# Tuning a minibinder against a sea lamprey globin

The target was globin-5-like isoform X1 from the sea lamprey, Petromyzontidae.

Target sequence: MVTAAPSWERERERRRRRASLSSSAAATMSIQDSGQVSDFSSDEKAAIRTIWKNVYEKYEDAGVAILSRLFVSHPGVKEFFPKFRELRTTESMRKSPALRWHGERIINAINDAVEELDVPAMQRLRLRQLSQRHATEFNVEPQFFKEISLIILAYLEETSGKDFTVDVKASWAKFLSLICIELKFAY

The site lay mainly on two helical stretches and the short loop joining them, where a patch of nonpolar side chains was bordered by charged ones. A minibinder of 68 residues met this surface with its first two helices.

Starting binder sequence: SLQEIADQLKELLRKSDGSEEAKATIRKLTNIFLQKLKDEIANPATSKEDKEEYREIQVQARDIIKQL

Predicted starting complex, target first:
Amino acid sequence: MVTAAPSWERERERRRRRASLSSSAAATMSIQDSGQVSDFSSDEKAAIRTIWKNVYEKYEDAGVAILSRLFVSHPGVKEFFPKFRELRTTESMRKSPALRWHGERIINAINDAVEELDVPAMQRLRLRQLSQRHATEFNVEPQFFKEISLIILAYLEETSGKDFTVDVKASWAKFLSLICIELKFAY
Amino acid sequence: SLQEIADQLKELLRKSDGSEEAKATIRKLTNIFLQKLKDEIANPATSKEDKEEYREIQVQARDIIKQL
Repeated sequence: MVTAAPSWERERERRRRRASLSSSAAATMSIQDSGQVSDFSSDEKAAIRTIWKNVYEKYEDAGVAILSRLFVSHPGVKEFFPKFRELRTTESMRKSPALRWHGERIINAINDAVEELDVPAMQRLRLRQLSQRHATEFNVEPQFFKEISLIILAYLEETSGKDFTVDVKASWAKFLSLICIELKFAY
Repeated sequence: SLQEIADQLKELLRKSDGSEEAKATIRKLTNIFLQKLKDEIANPATSKEDKEEYREIQVQARDIIKQL
């Protein structure tokens, strides 16, 4: 779950929604166009669960790493998070309790979706509820869902080494694509 | 639909290996679902017909918990 300050800048939000719709995430093929909602084989679910178990054991580190990479790679994203605006270095980001808390929310949102792999109707419902909050309350442009998904995929590959085979990477790319699609639902 | 979630939770229970880990997962997901049903019944925008349906689904979800 990505958490931003309450949206009391409604006009900025309207402009961002319009801009994000026009700048769709057509550039990322490995995560795009999963038209099938939660249609994962037993092998795909196992690949997702096996990799995720190791990452979730260190969820605090994962959340900080992913958010830090996002803000370094895409500094404009910090404009949607006023409380993180002054965090200019990786060191300051790692020391921020607010950033740490927000990263844990992201990791826990992914964990919820992993736990719901066998209950896709529930997974879809909860992701769309999260989409609604992002569109109305959290003030985050939907194009950045794809960017954070790519950062997560790279993090998983880096931390899993040889366990992150071609088939495992494909399963995770499909899963992150599902999450990205569902998070854009309310936009 | 909320009935579809109930059906999938029942199927998850039927396919469960009965391990404490599996039971804990099913209990967690079913309790989250029960809270969603409670919120929808309390929502003034929910029609009277839908509220009655959701109460029937609550019975199904509580039965899942009883079987754990």

On the binder's first helix, Glu4 rested against the target's Ala121, and Ile5 against its Ala121, Met122 and Leu125. Binder Gln8 lay along target Val119, Pro120 and Ala121 and made a hydrogen bond to the backbone of Ala121. Binder Leu9 and Leu12 met the target's loop residues Val119 and Asp118, respectively. On the binder's second helix, Lys28 formed a salt bridge with target Glu115, Leu29 touched target Met122, Ile32 touched target Met122 and Arg126, and Lys36 reached target Leu125.

Each round made one or two replacements in the current lead, the best design up to that point, and compared the variant with it. All the structures and binding effects here came from computation, and none was measured.

Round 1. Our model suggested that E4L enhanced recognition of the target. The old glutamate and the new leucine on the binder's first helix both lay against target Ala121. Alanine offers only a methyl group, so a nonpolar neighbour probably suited it better than a charged one. This variant became the current lead.

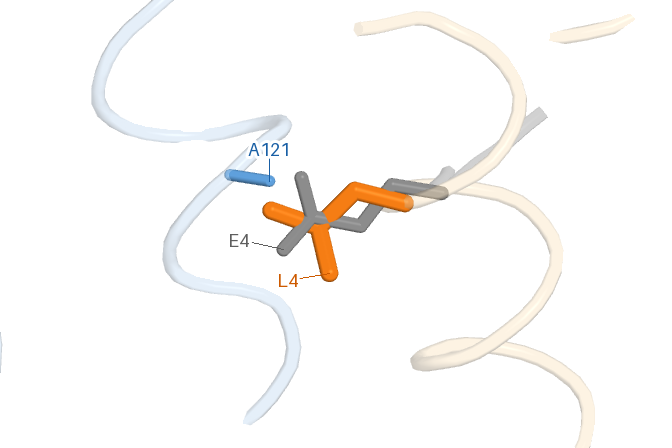
E4L beside target Ala121, with the old side chain in gray, the new one in orange and the target in blue. Throughout, dashed lines are the polar contacts of just the one model drawn; the discussion ignores those that don't recur across predictions.

Round 2. The binder was altered by L12F/L29K, and its predicted grip on the target was greatly loosened. Binder Leu12 had touched target Asp118 and binder Leu29 had touched target Met122, but the variant could not be placed reliably on the target. A bulky ring beside the loop or a charge beside the methionine could have been responsible, and the pairing left that open. Neither replacement was kept.

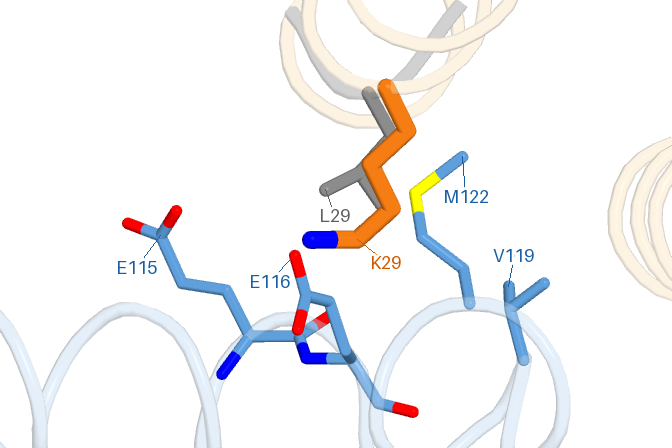
L29K with target Glu115, Glu116, Val119 and Met122.

Round 3. The L29D form of the binder was predicted to grip the target far less tightly. The aspartate still touched target Met122 and formed a salt bridge with target Arg126, but it also sat against the like charge of target Glu116. Binder Lys28 gained a salt bridge to target Asp112 while coming close to the positive target Arg126, and binder Leu12 shifted from target Asp118 to Val119. Repulsion and the cost of partly burying a charge probably outweighed the new pairings. The current lead kept Leu29.

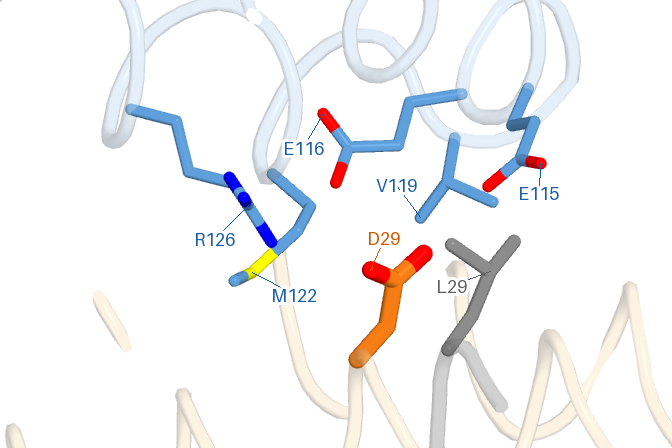
L29D among target Glu115, Glu116, Val119, Met122 and Arg126.

Round 4. With L9K, the binder held the target far less firmly in the model. Leu9 on the binder's first helix had rested on target Val119, and the lysine variant had no dependable bound arrangement. A likely reason was that a charged group gives up favorable contact with water when pressed against valine and gets little back. The leucine stayed.

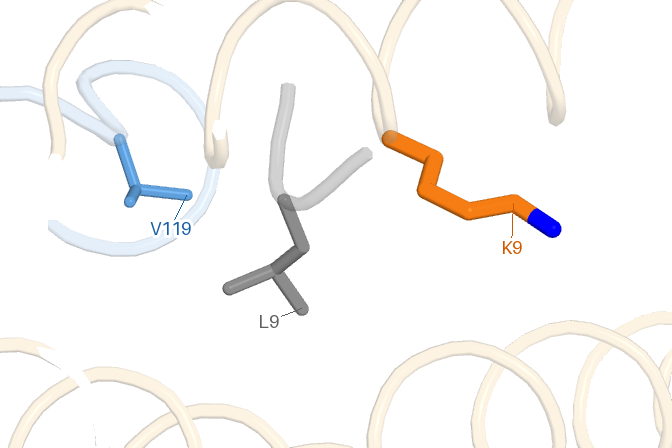
L9K near target Val119, with the variant laid onto the earlier design's pose.

Round 5. Our model suggested that I5V/Q8N severely hindered recognition of the target. Each replacement shortened a side chain on the first helix by one carbon. Binder Val5 kept the contacts with target Ala121 and Met122. Binder Asn8 kept target Val119, Pro120 and the backbone hydrogen bond, but no longer nestled against target Ala121. Looser packing may have mattered even with the hydrogen bond intact, though the loss could not be assigned to either replacement. Both were dropped.

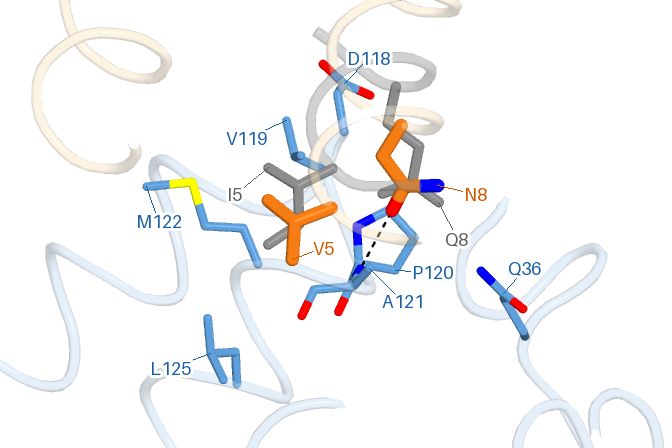
I5V/Q8N with target residues including Val119, Pro120, Ala121, Met122 and Leu125.

Round 6. The binder was altered by Q8T, which greatly loosened its computed grip. The glutamine had spanned target Val119, Pro120 and Ala121, whereas the threonine variant could not be positioned with confidence. Threonine can form hydrogen bonds, but it is short and branches close to the main chain, so it plausibly lacked the reach to meet the target's backbone. The current lead retained Gln8.

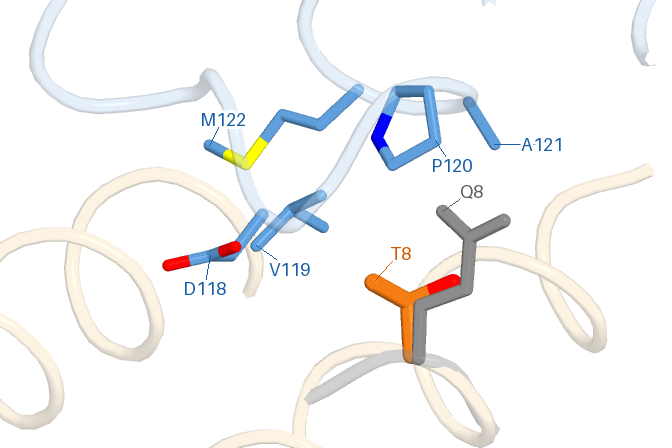
Q8T near target Asp118 through Met122, with the variant laid onto the earlier design's pose.

Round 7. The K36I form of the binder was predicted to grip the target more tightly. On the binder's second helix, lysine had touched only target Leu125, while isoleucine touched target Met122, Leu125 and Arg126. A nonpolar side chain probably covered this patch better, and removing a positive charge near the arginine may also have helped. K36I joined E4L in the current lead.

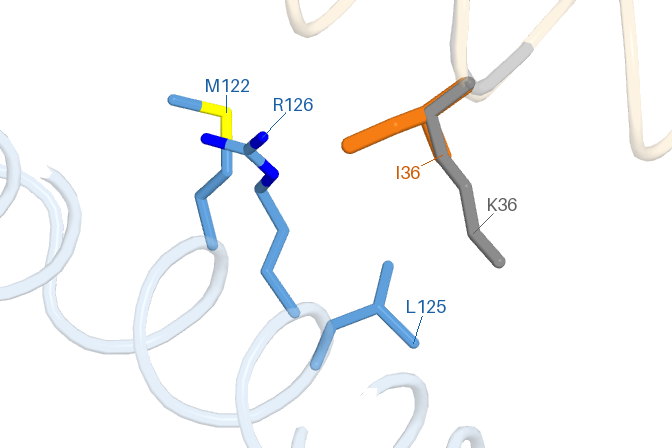
K36I with target Met122, Leu125 and Arg126, with the old binder laid onto the new pose.

Round 8. With I5F, the binder was expected to hold the target far less firmly. In the current lead, Ile5 touched target Ala121 and Met122. Phenylalanine kept both and reached target Leu125, while binder Phe33 gained contact with target Met122. These contacts did not explain the loss, although a rigid ring may have fitted poorly where the helices met. The isoleucine stayed.

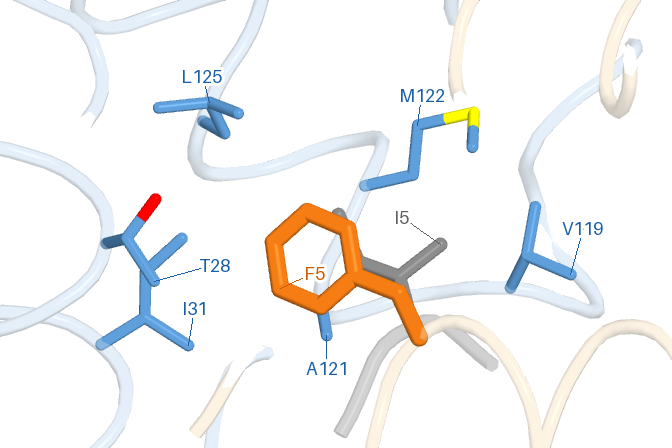
I5F with target Thr28, Ile31, Val119, Ala121, Met122 and Leu125.

Round 9. Our model suggested that T25L/N43R enhanced recognition of the target. Neither Thr25, on the binder's second helix, nor Asn43, in a binder loop, had made steady contact. The new leucine lay against target Glu115, and the new arginine just grazed target Ser24 and Ala25. Leucine can rest on the carbon portion of a glutamate, and arginine has a long reach, so either could have extended the interface. Their contributions were not separated, and both entered the current lead.

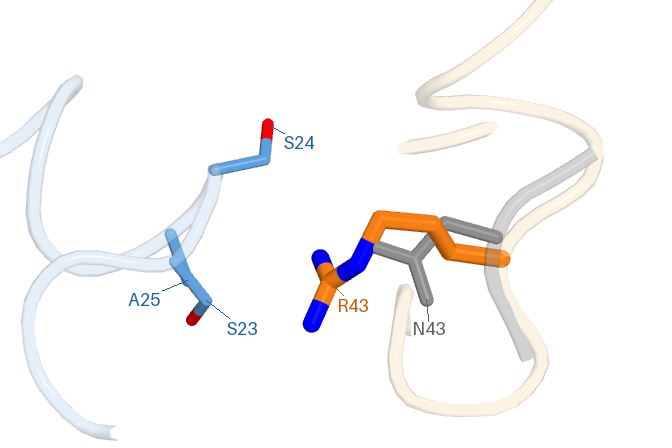
N43R with target Ser23, Ser24 and Ala25.

Round 10. The binder was altered by L9W/L29Y, and its modelled grip became much looser. Binder Leu9 had sat on target Val119, while binder Leu29 now only brushed target Glu115, Glu116, Val119 and Met122. With two large aromatic groups in their places, no trustworthy complex emerged. Crowding at one or both positions was a reasonable inference, and both leucines were retained.

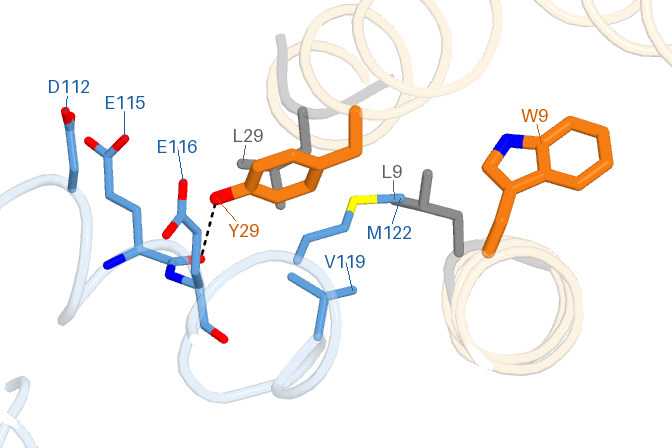
L9W/L29Y with target Asp112, Glu115, Glu116, Val119 and Met122.

Round 11. The I32W/E40T form of the binder was predicted to grip the target about as tightly as the current lead. On the second helix, binder Trp32 kept the contacts with target Met122 and Arg126 and added Leu125, while binder position 40 made no steady contact before or after. Binder Leu9 and Phe33 picked up target Met122, and binder Leu29 settled against target Glu116, but binder Ile36 lost target Arg126. There appeared to be room for a large ring here, yet the pair brought no net benefit and was not carried forward.

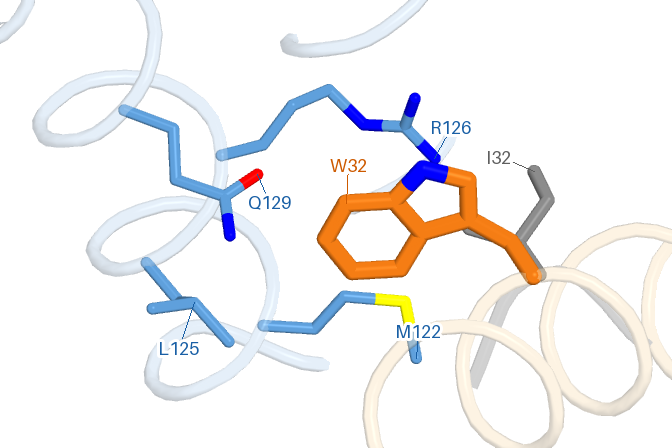
I32W with target Met122, Leu125, Arg126 and Gln129.

Round 12. With I36L, the binder held the target about as firmly in the model. Isoleucine had touched target Leu125 and Arg126, and leucine kept only the latter. Elsewhere, binder Leu4 gained contact with target Gly35. The result suggested that nonpolar character mattered more than exact branching at binder position 36. The current lead kept its isoleucine.

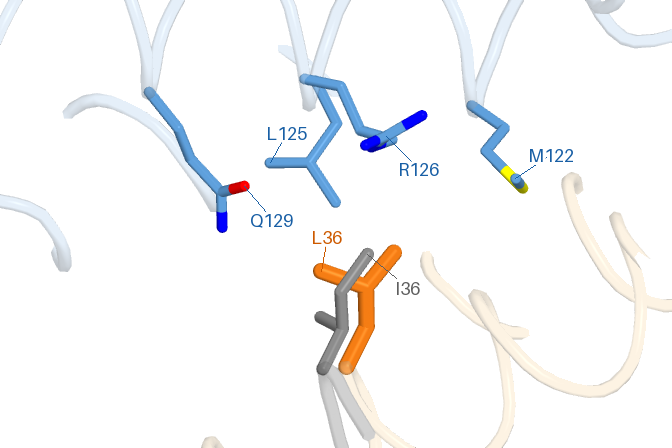
I36L with target Met122, Leu125, Arg126 and Gln129.

Round 13. Our model suggested that Q8W/R43N severely hindered recognition of the target. Binder Gln8 had supplied close packing and the hydrogen bond to target Ala121, and binder Arg43 had lightly touched target Ser24 and Ala25. The variant had no reliable placement. Earlier leads had managed with Asn43, making the bulky tryptophan the likelier cause, though it was not tested alone. Neither replacement was kept.

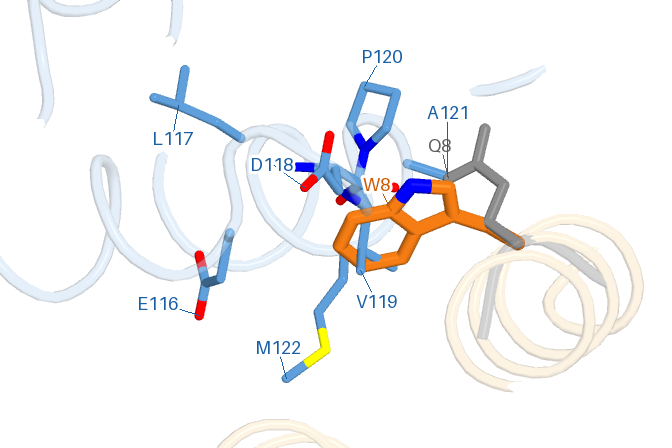
Q8W near target Glu116 through Met122, with the variant laid onto the earlier design's pose.

Round 14. The binder was altered by Q8K, and its predicted grip was loosened. Lysine still touched target Val119 but lost Pro120, Ala121 and the backbone hydrogen bond. Binder Leu9 also lost target Val119, while binder Phe33 and Ile36 gained target Met122. Lysine has ample length but lacks an amide that can both accept and donate hydrogen bonds, so reach alone was apparently insufficient. The glutamine stayed.

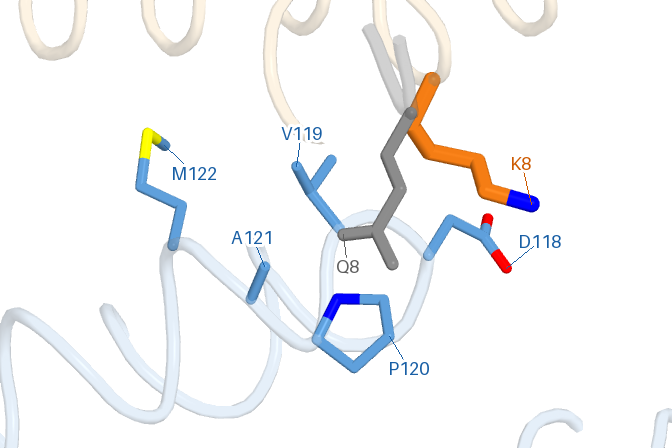
Q8K with target Asp118, Val119, Pro120, Ala121 and Met122.

Round 15. The I5L form of the binder was computed to grip the target less tightly. Leucine kept target Ala121 and Met122 but traded Leu125 for Val119. Because leucine and isoleucine are the same size and differ in where they branch, the result pointed to a need for a particular shape at binder position 5. The replacement was dropped.

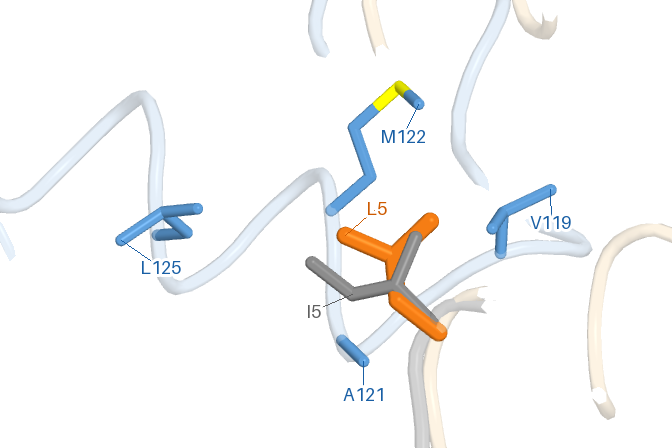
I5L with target Val119, Ala121, Met122 and Leu125.

Round 16. With L4E/I32R, the binder was expected to hold the target about as firmly as before. Binder Glu4 touched target Ala121, as the leucine had. Binder Arg32 left target Met122 and formed salt bridges with target Asp112, Glu115 and Glu116, while staying against the like-charged target Arg126. Binder Leu29 gained packing against target Glu116, and binder Ile36 against target Met122. Since L4E undid an earlier gain, the salt bridges may have offset that loss, but the arginine was not tested alone. The current lead was unchanged.

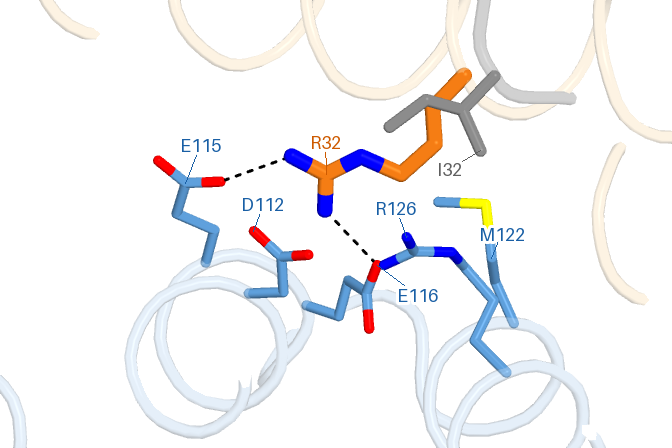
I32R with target Asp112, Glu115, Glu116, Met122 and Arg126.

The best design of the series was the one from round 9, carrying E4L/T25L/K36I/N43R. Its predicted binding ranked far above that of the start, and its interface was modelled with confidence.

Final binder sequence: SLQLIADQLKELLRKSDGSEEAKALIRKLTNIFLQILKDEIARPATSKEDKEEYREIQVQARDIIKQL

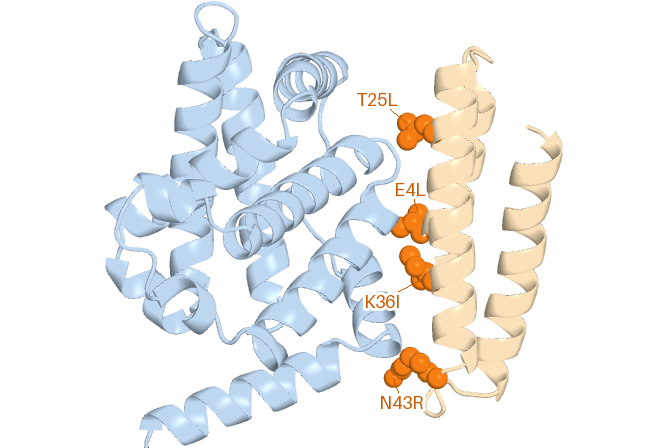
The whole final complex, with the target in pale blue, the binder in pale orange and the side chains that differ from the start as orange spheres.

The predictions favored a binder that fitted closely over the target's Val119, Pro120, Ala121, Met122 and Leu125. The binder's first helix carried much of that fit, with glutamine at position 8 to reach the target's backbone, isoleucine at 5 for its shape, and leucines at 4 and 9 against small nonpolar partners. On the second helix, they favored leucine at 29 and either isoleucine or leucine at 36. Binder position 32 appeared more permissive, accepting tryptophan or arginine in paired replacements without a net gain. At the edges, binder Lys28 paired with target Glu115, and binder Leu25 and Arg43 were favored together.

The changes to avoid, by these predictions, were giving up the binder's Gln8, reshaping its Ile5, and putting charge at its positions 9 or 29, or large rings at both. Extra contacts and salt bridges did not by themselves improve predicted binding. The models favored medium-sized nonpolar side chains over the central patch, around a glutamine bonded to the target's backbone, with charges left at the rim.